# Fitting a helical minibinder against a β-sheet

An exposed β-sheet poses a mixed chemical problem. Greasy and aromatic side chains lie beside charged ones, so a binder must cover the former while paying for any water it strips from the latter. Here the sheet belongs to a bacterial YbjN domain-containing protein, and the binder is a 72-residue minibinder with three helices. All structures and binding outcomes below come from a prediction model, not from experiment.

Target sequence: MTISAKAFCLLAGLLFGLPAQAWEIGEFRNGMSRSEVQQALKTWNFDQTMPVGNDGLFAYDLPGNPTGRRFLFTFCNDKLVAFDQEIEPDFRHFVTIASNYSNLYGNPLKVIPYTSVVASGEKNLLAMFWRKGSDYLGLKYVLYANSEQLSMTVQVGNNCWQAPR

Starting binder: MEEREEEEEEFEELIEEFKQTLEYAKENGMSRDELSMALYSAGQRYMFRDIDWDLLNRLDDLAEEDLEDYYD

Folding the sequences together gives this model.
Amino acid sequence: MTISAKAFCLLAGLLFGLPAQAWEIGEFRNGMSRSEVQQALKTWNFDQTMPVGNDGLFAYDLPGNPTGRRFLFTFCNDKLVAFDQEIEPDFRHFVTIASNYSNLYGNPLKVIPYTSVVASGEKNLLAMFWRKGSDYLGLKYVLYANSEQLSMTVQVGNNCWQAPR
Amino acid sequence: MEEREEEEEEFEELIEEFKQTLEYAKENGMSRDELSMALYSAGQRYMFRDIDWDLLNRLDDLAEEDLEDYYD
């Protein structure tokens, strides 16, 4: 019985059940433990990290830091399943990403327009969600009277909560 | 009716996580800026859940009330 090295490698990959195309962003990937995420965060030099509830980890820069980064990690049974990050807050940037996601992945699964009045004035929010294989993608644009926020979310389906659908 | 009951239970869990985050901030003597970050992080968790407009309204109301009570 002779099997080429290429054929054996392909079979071995199939036999071990490599995970479906679950999300990976830089050194953060679906399935990391909290400890592994905290180790990876060391090279980022965030001003602070803090727990969020029982299953979240928030890494952020304080308001005086012009870098202004905010990463939110959410775990299900100590396995990283969701990652949210703020990105450059610009309405054109939001539309461009939403257009690209729609072209690549089809119509959004869910669109949430929302407005309210909070202490800082009027808040206007548009959140959009897509399915990409086993992953769910989210994009949220928020306009306050004097500022903008834009964030991107990736997550995989899990048994701790129901993703937007 | 079971779908409604499950949604309300999930909503109450999110509210409890929000309150736990706020309590963590208060117990650790966090500044108003640090509390603001804690509330932001709790709010961002809604992006992971299948939530609706009514939940967003109720969470915004709670965040506004709790933040004002924390500082005069």

Each variant is built on the template, meaning the best design so far, and compared with it. Target residues are always identified as such; all others are the binder's.

## Helix 2 and the loop that follows it

We begin with Y40K and R49F together. Y40, in helix 2, hydrogen-bonds to and rests against target E86, while the loop residue R49 lies on target W161. The pair is expected to leave the complex about as stable as before. The binder shifts, K40 meets target Y144, and F49 only grazes target K110 and Q162 to P164. Gains and losses may cancel, and neither mutation is kept.

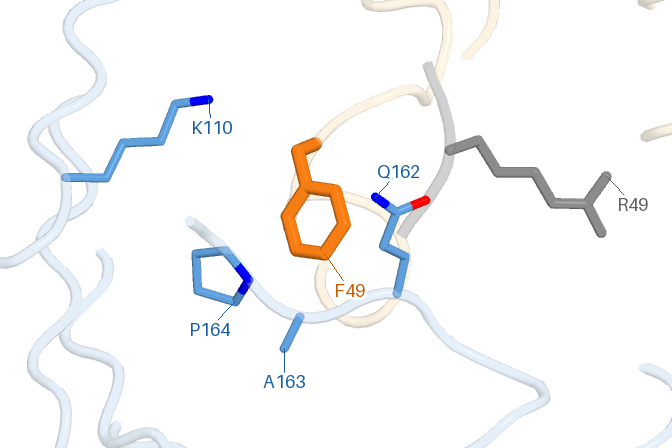
R49F near target K110, Q162, A163 and P164, with the old binder laid onto the new pose, the old side chain gray, the new one orange and target residues blue. Throughout, dashed lines are the polar contacts of just the one model drawn; some don't hold up in repeat predictions, and the text doesn't count them.

The next variant combines Q20S in helix 1 with F48H in the loop. Q20 brushes target G53 and N54. F48 sits against target A82 to D84, T153, Q155 and W161, and its backbone hydrogen-bonds to the last two. There is reason to expect stronger binding, and this variant becomes the template. S20 has no lasting contact, whereas H48 keeps the backbone bonds and adds a hydrogen bond to target D84. A polar ring may suit an acidic neighbour better than a phenyl ring does, but the two mutations cannot be credited separately.

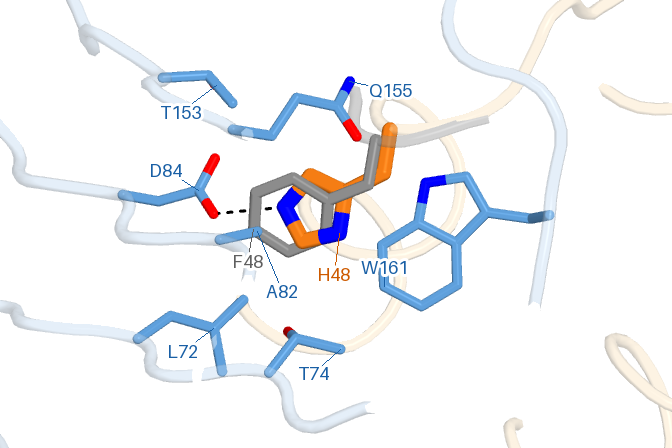
F48H among target T74, A82, D84, Q155 and W161.

## The flanking helices and the target's tail

E64A shortens a helix 3 glutamate that leans on target V118 and A119. For this variant, predicted affinity stays roughly level, and the template stands. A64 no longer reaches the target, and elsewhere R45 loses its salt bridge to target D55. The glutamate's peripheral contact seems to be worth little.

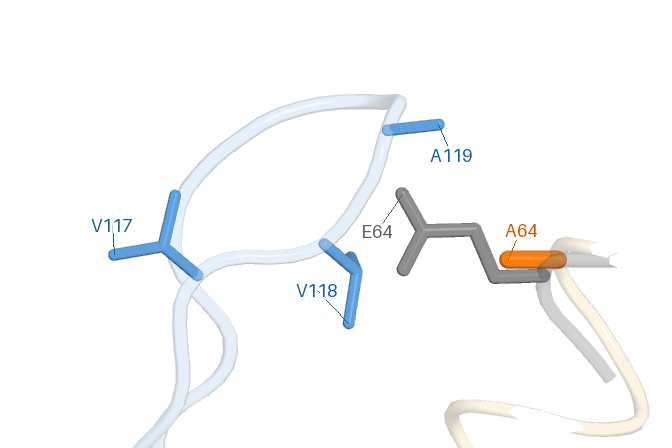
E64A beside target V117, V118 and A119.

E13R reverses the charge of a helix 1 residue with no persistent target contact. The variant's affinity is estimated to be higher than the template's, so R13 is carried forward. The arginine hydrogen-bonds to the backbone of target C160 and lies against target W161, in the C-terminal tail. The binder also resettles, bringing E34 into a hydrogen bond with target Y60 and A38 onto target F58. Arginine suits a backbone carbonyl beside an aromatic ring, though the new pose may supply part of the gain.

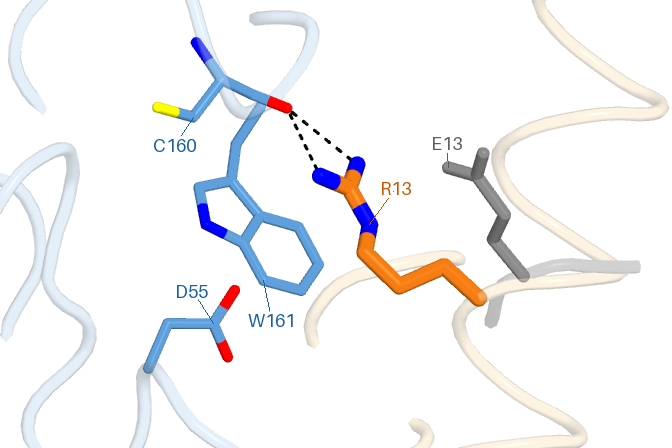
E13R with target D55, C160 and W161.

R49I replaces an arginine that now touches and hydrogen-bonds to target Q162. The substitution is predicted to be about neutral for affinity and is not retained. I49 still rests on target Q162 without the hydrogen bond, which suggests that this bond is dispensable.

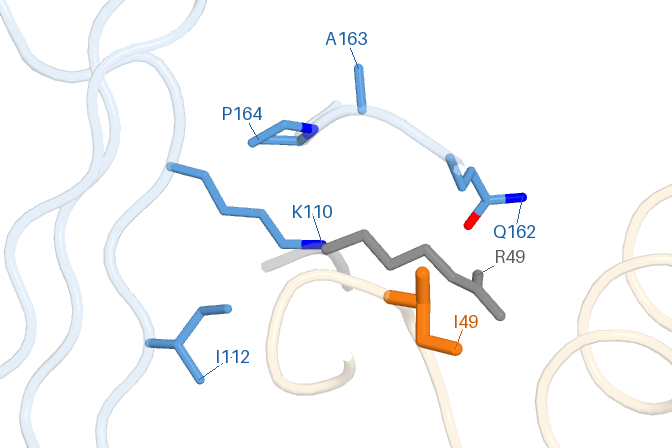
R49I near target K110, I112 and Q162 to P164.

## Helix 2 across the sheet

Y40T and Q44I come together. In this template Y40 contacts target Q149, and Q44 lies against target K140, bonding to it through the backbone. The computed verdict is weaker binding, so both are dropped. T40 hardly reaches target Q149, while I44 preserves the contacts with target K140. Both new residues are β-branched, a shape that helices accommodate poorly, which could explain the loss.

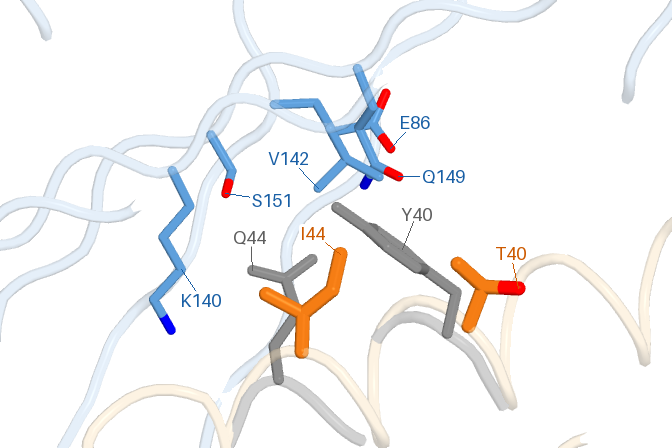
Y40T and Q44I with target E86, K140, V142, Q149 and S151.

Y40S alone removes the ring that touches target Q149. It is expected to leave the complex essentially unchanged and is not adopted. S40 just skims that glutamine; R13 leaves the target's tail, while Q44 gains a hydrogen bond to target D84. The ring appears unnecessary, so its removal alone probably does not explain the previous result.

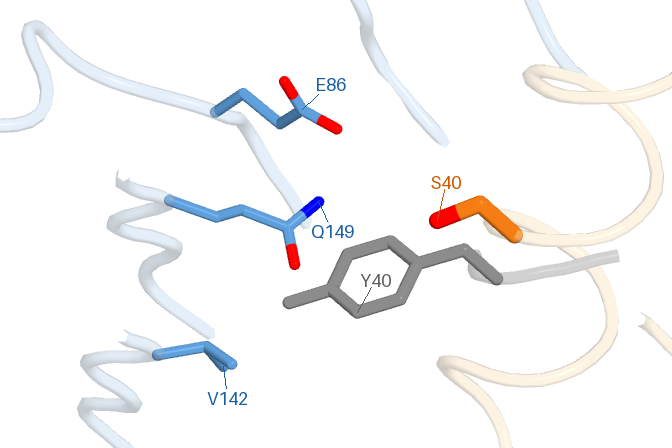
Y40S facing target E86, V142 and Q149.

A38W and S41F enlarge two small residues: A38 rests on target M50 and F58, and S41 on target F58. We have reason to expect much weaker binding, and the template is unchanged. W38 extends to target V52, and F41 reaches target R70, L72 and D84 to E86, but R13 loses the tail. The rings probably prop the helix out of position, and one lands among charged groups. Touching more of the target need not mean fitting it better.

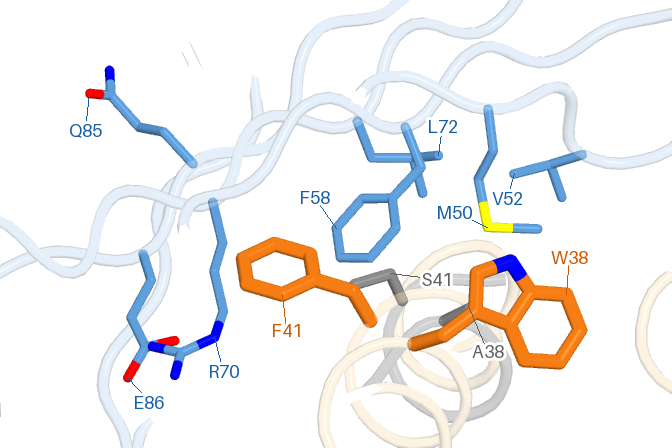
A38W and S41F against target M50, V52, F58, R70, L72 and E86.

R45Y is paired with H48N. R45 lies along target L72, T74 and W161 and hydrogen-bonds to that threonine. H48, in the current pose, touches target F129 and Q162 to P164 and bonds to the backbone of target Q162. Predicted affinity falls, and the pair is set aside. Y45 turns toward target V52, D55 and G56, while N48 hydrogen-bonds to target D84, K140 and T153. These bonds apparently fail to repay the lost contacts with the tail, though either mutation could be responsible.

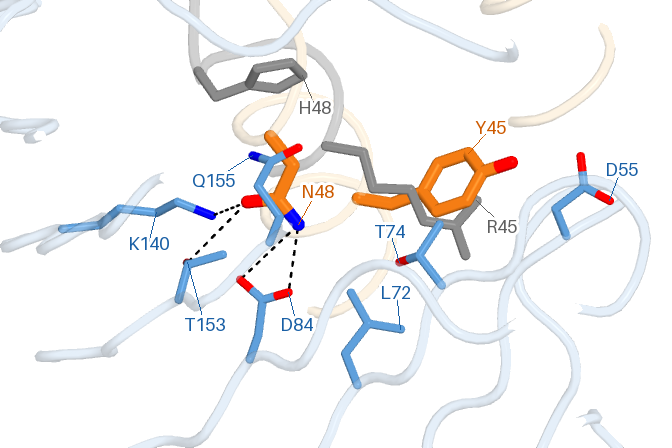
R45Y and H48N with target D55, L72, T74, D84, K140 and T153.

A38P changes only the alanine that sits on target M50 and F58. Its affinity is estimated to be far below the template's, and it is discarded. P38 keeps target M50 but loses target F58, and R13 again parts from the tail. Proline lacks the amide hydrogen that a helix needs, so it probably distorts helix 2 where it meets the sheet.

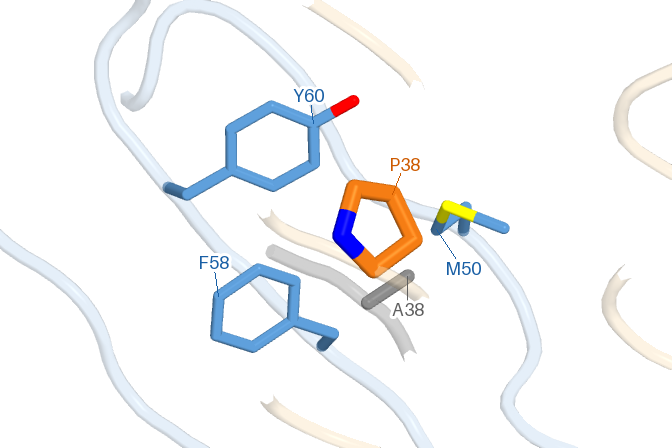
A38P beside target M50, F58 and Y60.

E34W replaces the glutamate that hydrogen-bonds to target Y60 and nestles against target Y60, L62 and P63. The substitution is predicted to reduce affinity sharply and is not kept. W34 touches target Q48, Y60 and L62, but the hydrogen bond is gone and the binder moves, taking M30 off target M50 and R13 off the tail. A bulky ring seems a poor replacement for a slender hydrogen-bond acceptor.

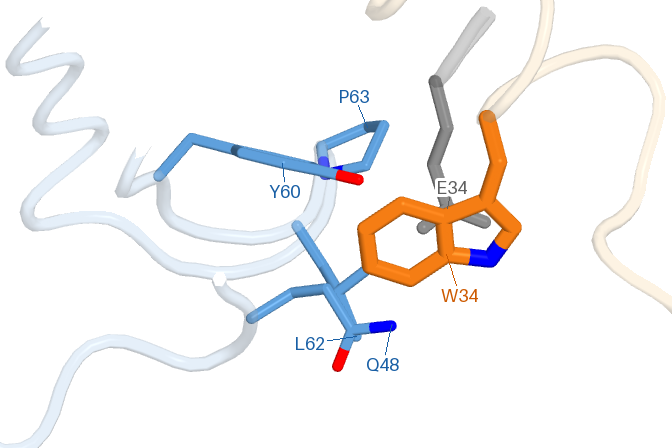
E34W with target Q48, Y60, L62 and P63.

## Where helices 1 and 2 meet the target

E10L alters a helix 1 glutamate that hydrogen-bonds to the backbone of target Q162. The computed call is little change, so E10 stays. L10 finds no stable partner on the target. The lost bond was probably exposed, where water can readily take its place.

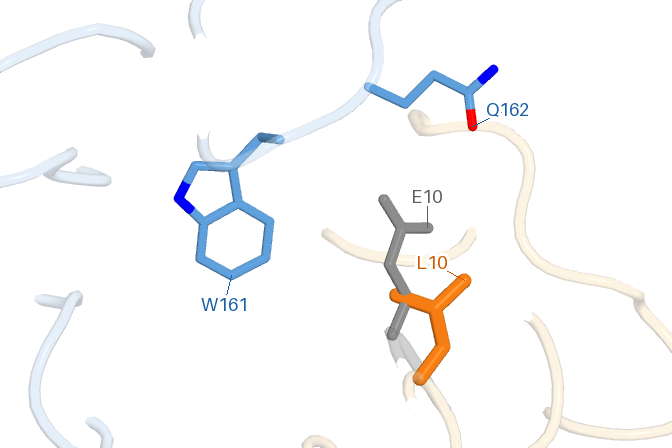
E10L near target W161 and Q162.

E34K and Y40M change the residues that contact target Y60, L62 and P63 and target Q149, respectively. The pair is expected to weaken the complex greatly and is rejected. The model cannot place this binder reliably, so there are no new contacts to interpret. Since position 40 tolerates serine and position 34 has proved sensitive, the charge reversal is the likelier cause, though it is not tested alone.

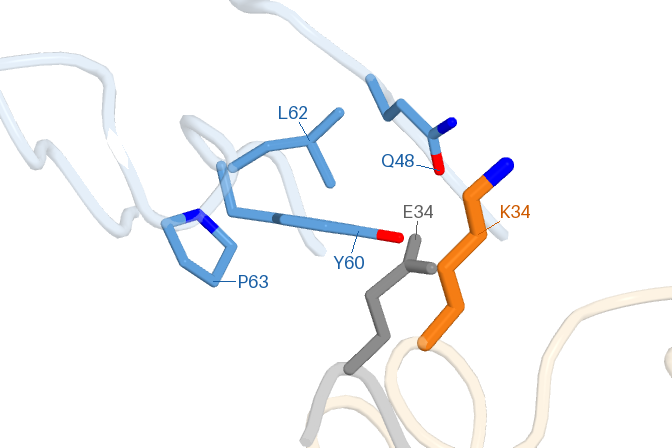
E34K with target Q48, Y60, L62 and P63.

E17L and A42R affect two residues in only glancing contact: E17 with target V52, G53 and W161, and A42 with target V52 and L72. There is reason to expect far weaker binding, and neither is carried forward. Here too the binder's placement is uncertain. A long, charged arginine might fit badly beside those hydrophobic residues, but the leucine cannot be cleared.

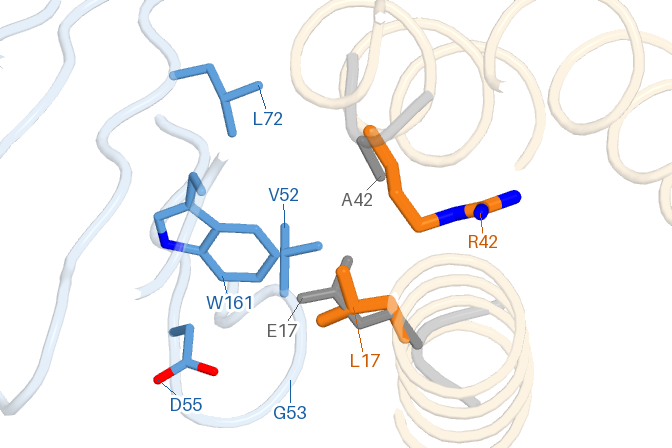
E17L and A42R near target V52, G53, D55, L72 and W161.

E3Q neutralizes a residue near the start of helix 1 that only brushes target R165. Predicted affinity holds about steady, and the template stands. Q3 makes the same faint contact, so any attraction between the opposite charges seems to contribute little.

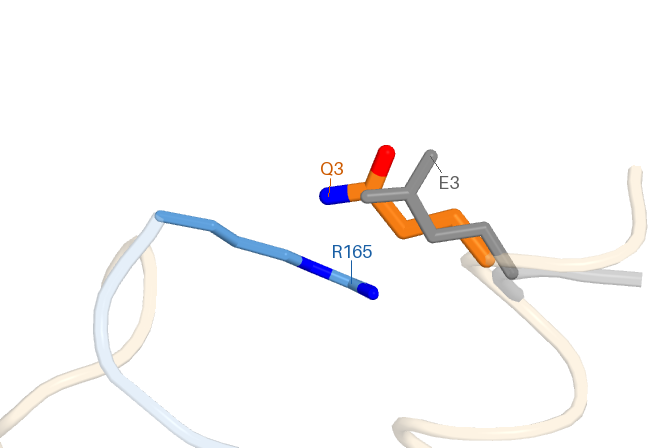
E3Q beside target R165.

S20N enlarges the serine that lies just within reach of target G53. Affinity is estimated to be much lower than the template's, and S20 remains. N20 makes no consistent contact, while A38 loses target F58 and E34 loses target P63. Helix 2 may be seated less well, but the contacts at position 20 do not explain so large an effect.

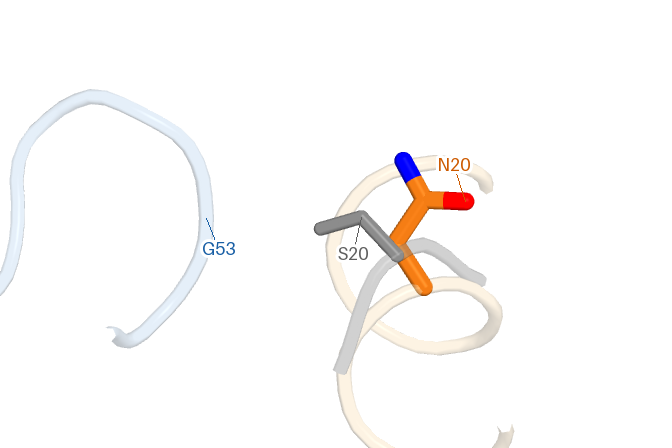
S20N near target G53.

## Helix 2 at target F58, and helix 3 at the rim

A38G removes the methyl group that touches target M50 and F58. The substitution is predicted to reduce affinity and is dropped. G38 scarcely meets target M50, V52 and F58. Glycine probably both leaves a gap and loosens the helix, whereas alanine fills the space and favors helical structure.

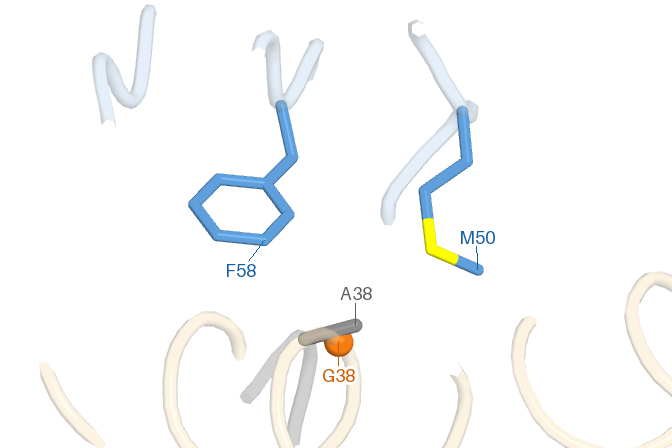
A38G beside target M50 and F58.

A38W now comes with S41L, again changing the small residues that rest on target F58. The computed verdict is a large loss of affinity, and the template is retained. No dependable arrangement of the complex emerges. Crowding is a plausible cause, but tryptophan appears in both variants that enlarge these positions, so the tolerance of position 41 alone remains unknown.

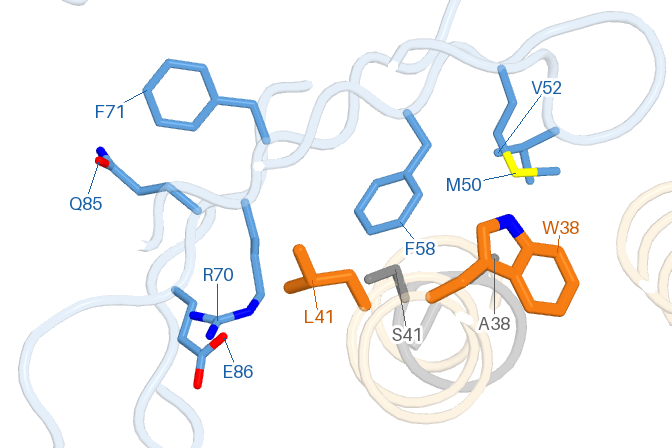
A38W and S41L with target M50, V52, F58, R70 and E86.

D60V replaces a helix 3 aspartate that forms a salt bridge with target K123. It is expected to strengthen the complex greatly, and this variant becomes the template. V60 has no sustained target contact. Elsewhere D54 gains a hydrogen bond to target Y114 and R49 gains one to the backbone of target Q162, while Q44 loses its bond to target K140. The benefit seems indirect, perhaps a better seating of helix 3 and the loop; the valine's own contacts do not account for it.

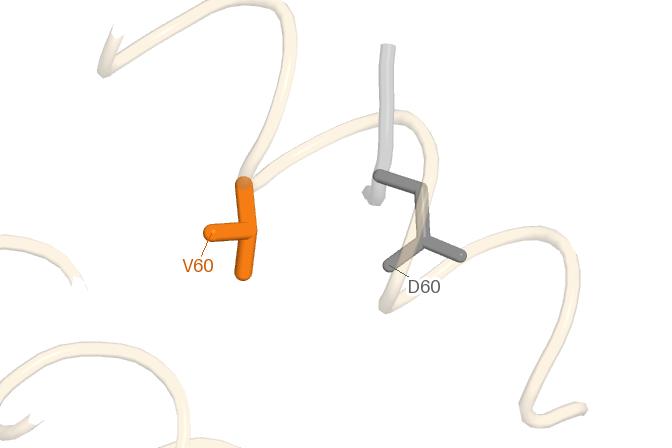
D60V, with the old binder laid onto the new pose and no target residue close enough to be drawn.

## What the target asks of a binder

The best design carries E13R, Q20S, F48H and D60V. It is predicted to bind far better than the starting binder, with a confidently modelled interface.

Final binder: MEEREEEEEEFERLIEEFKSTLEYAKENGMSRDELSMALYSAGQRYMHRDIDWDLLNRLVDLAEEDLEDYYD

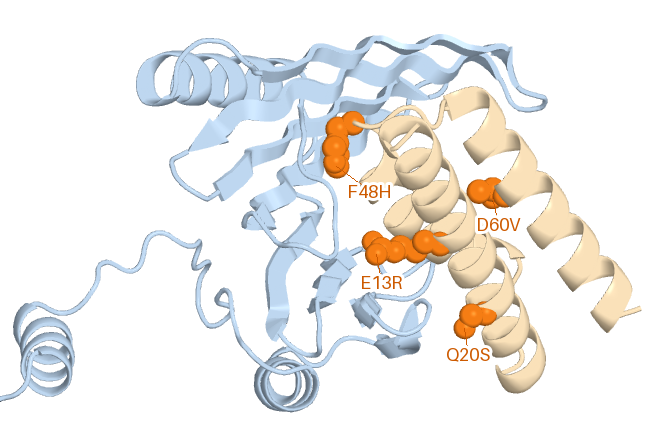
The final complex, with the target pale blue, the binder pale orange and the side chains that differ from the start shown as orange spheres.

The predictions favor an intact helix 2 lying close to the sheet around target M50, F58 and Y60. Position 38 is best served by alanine, and position 34 by a glutamate that accepts a hydrogen bond from target Y60. The small S41 and A42 are safest left alone, although they were changed only in pairs. Y24, M30 and M37 provide hydrophobic cover in the model, but were never varied.

At the target's tail, the predictions favor arginine at 13, against target C160 and W161, and retaining R45 and H48, for which the evidence comes from paired mutations. On helix 3, where W53, D54 and N57 meet target Y114, they prefer valine at 60 to the salt-bridging aspartate. Serine is favored over asparagine at 20, while positions 3, 10, 40, 49 and 64 appear more forgiving.

The changes to avoid, on these predictions, are proline or glycine at 38, added bulk at 38 and 41 together, and tryptophan or probably lysine at 34. A close fit of helix 2 appears to matter more to this target than extra surface or polar bonds at the rim.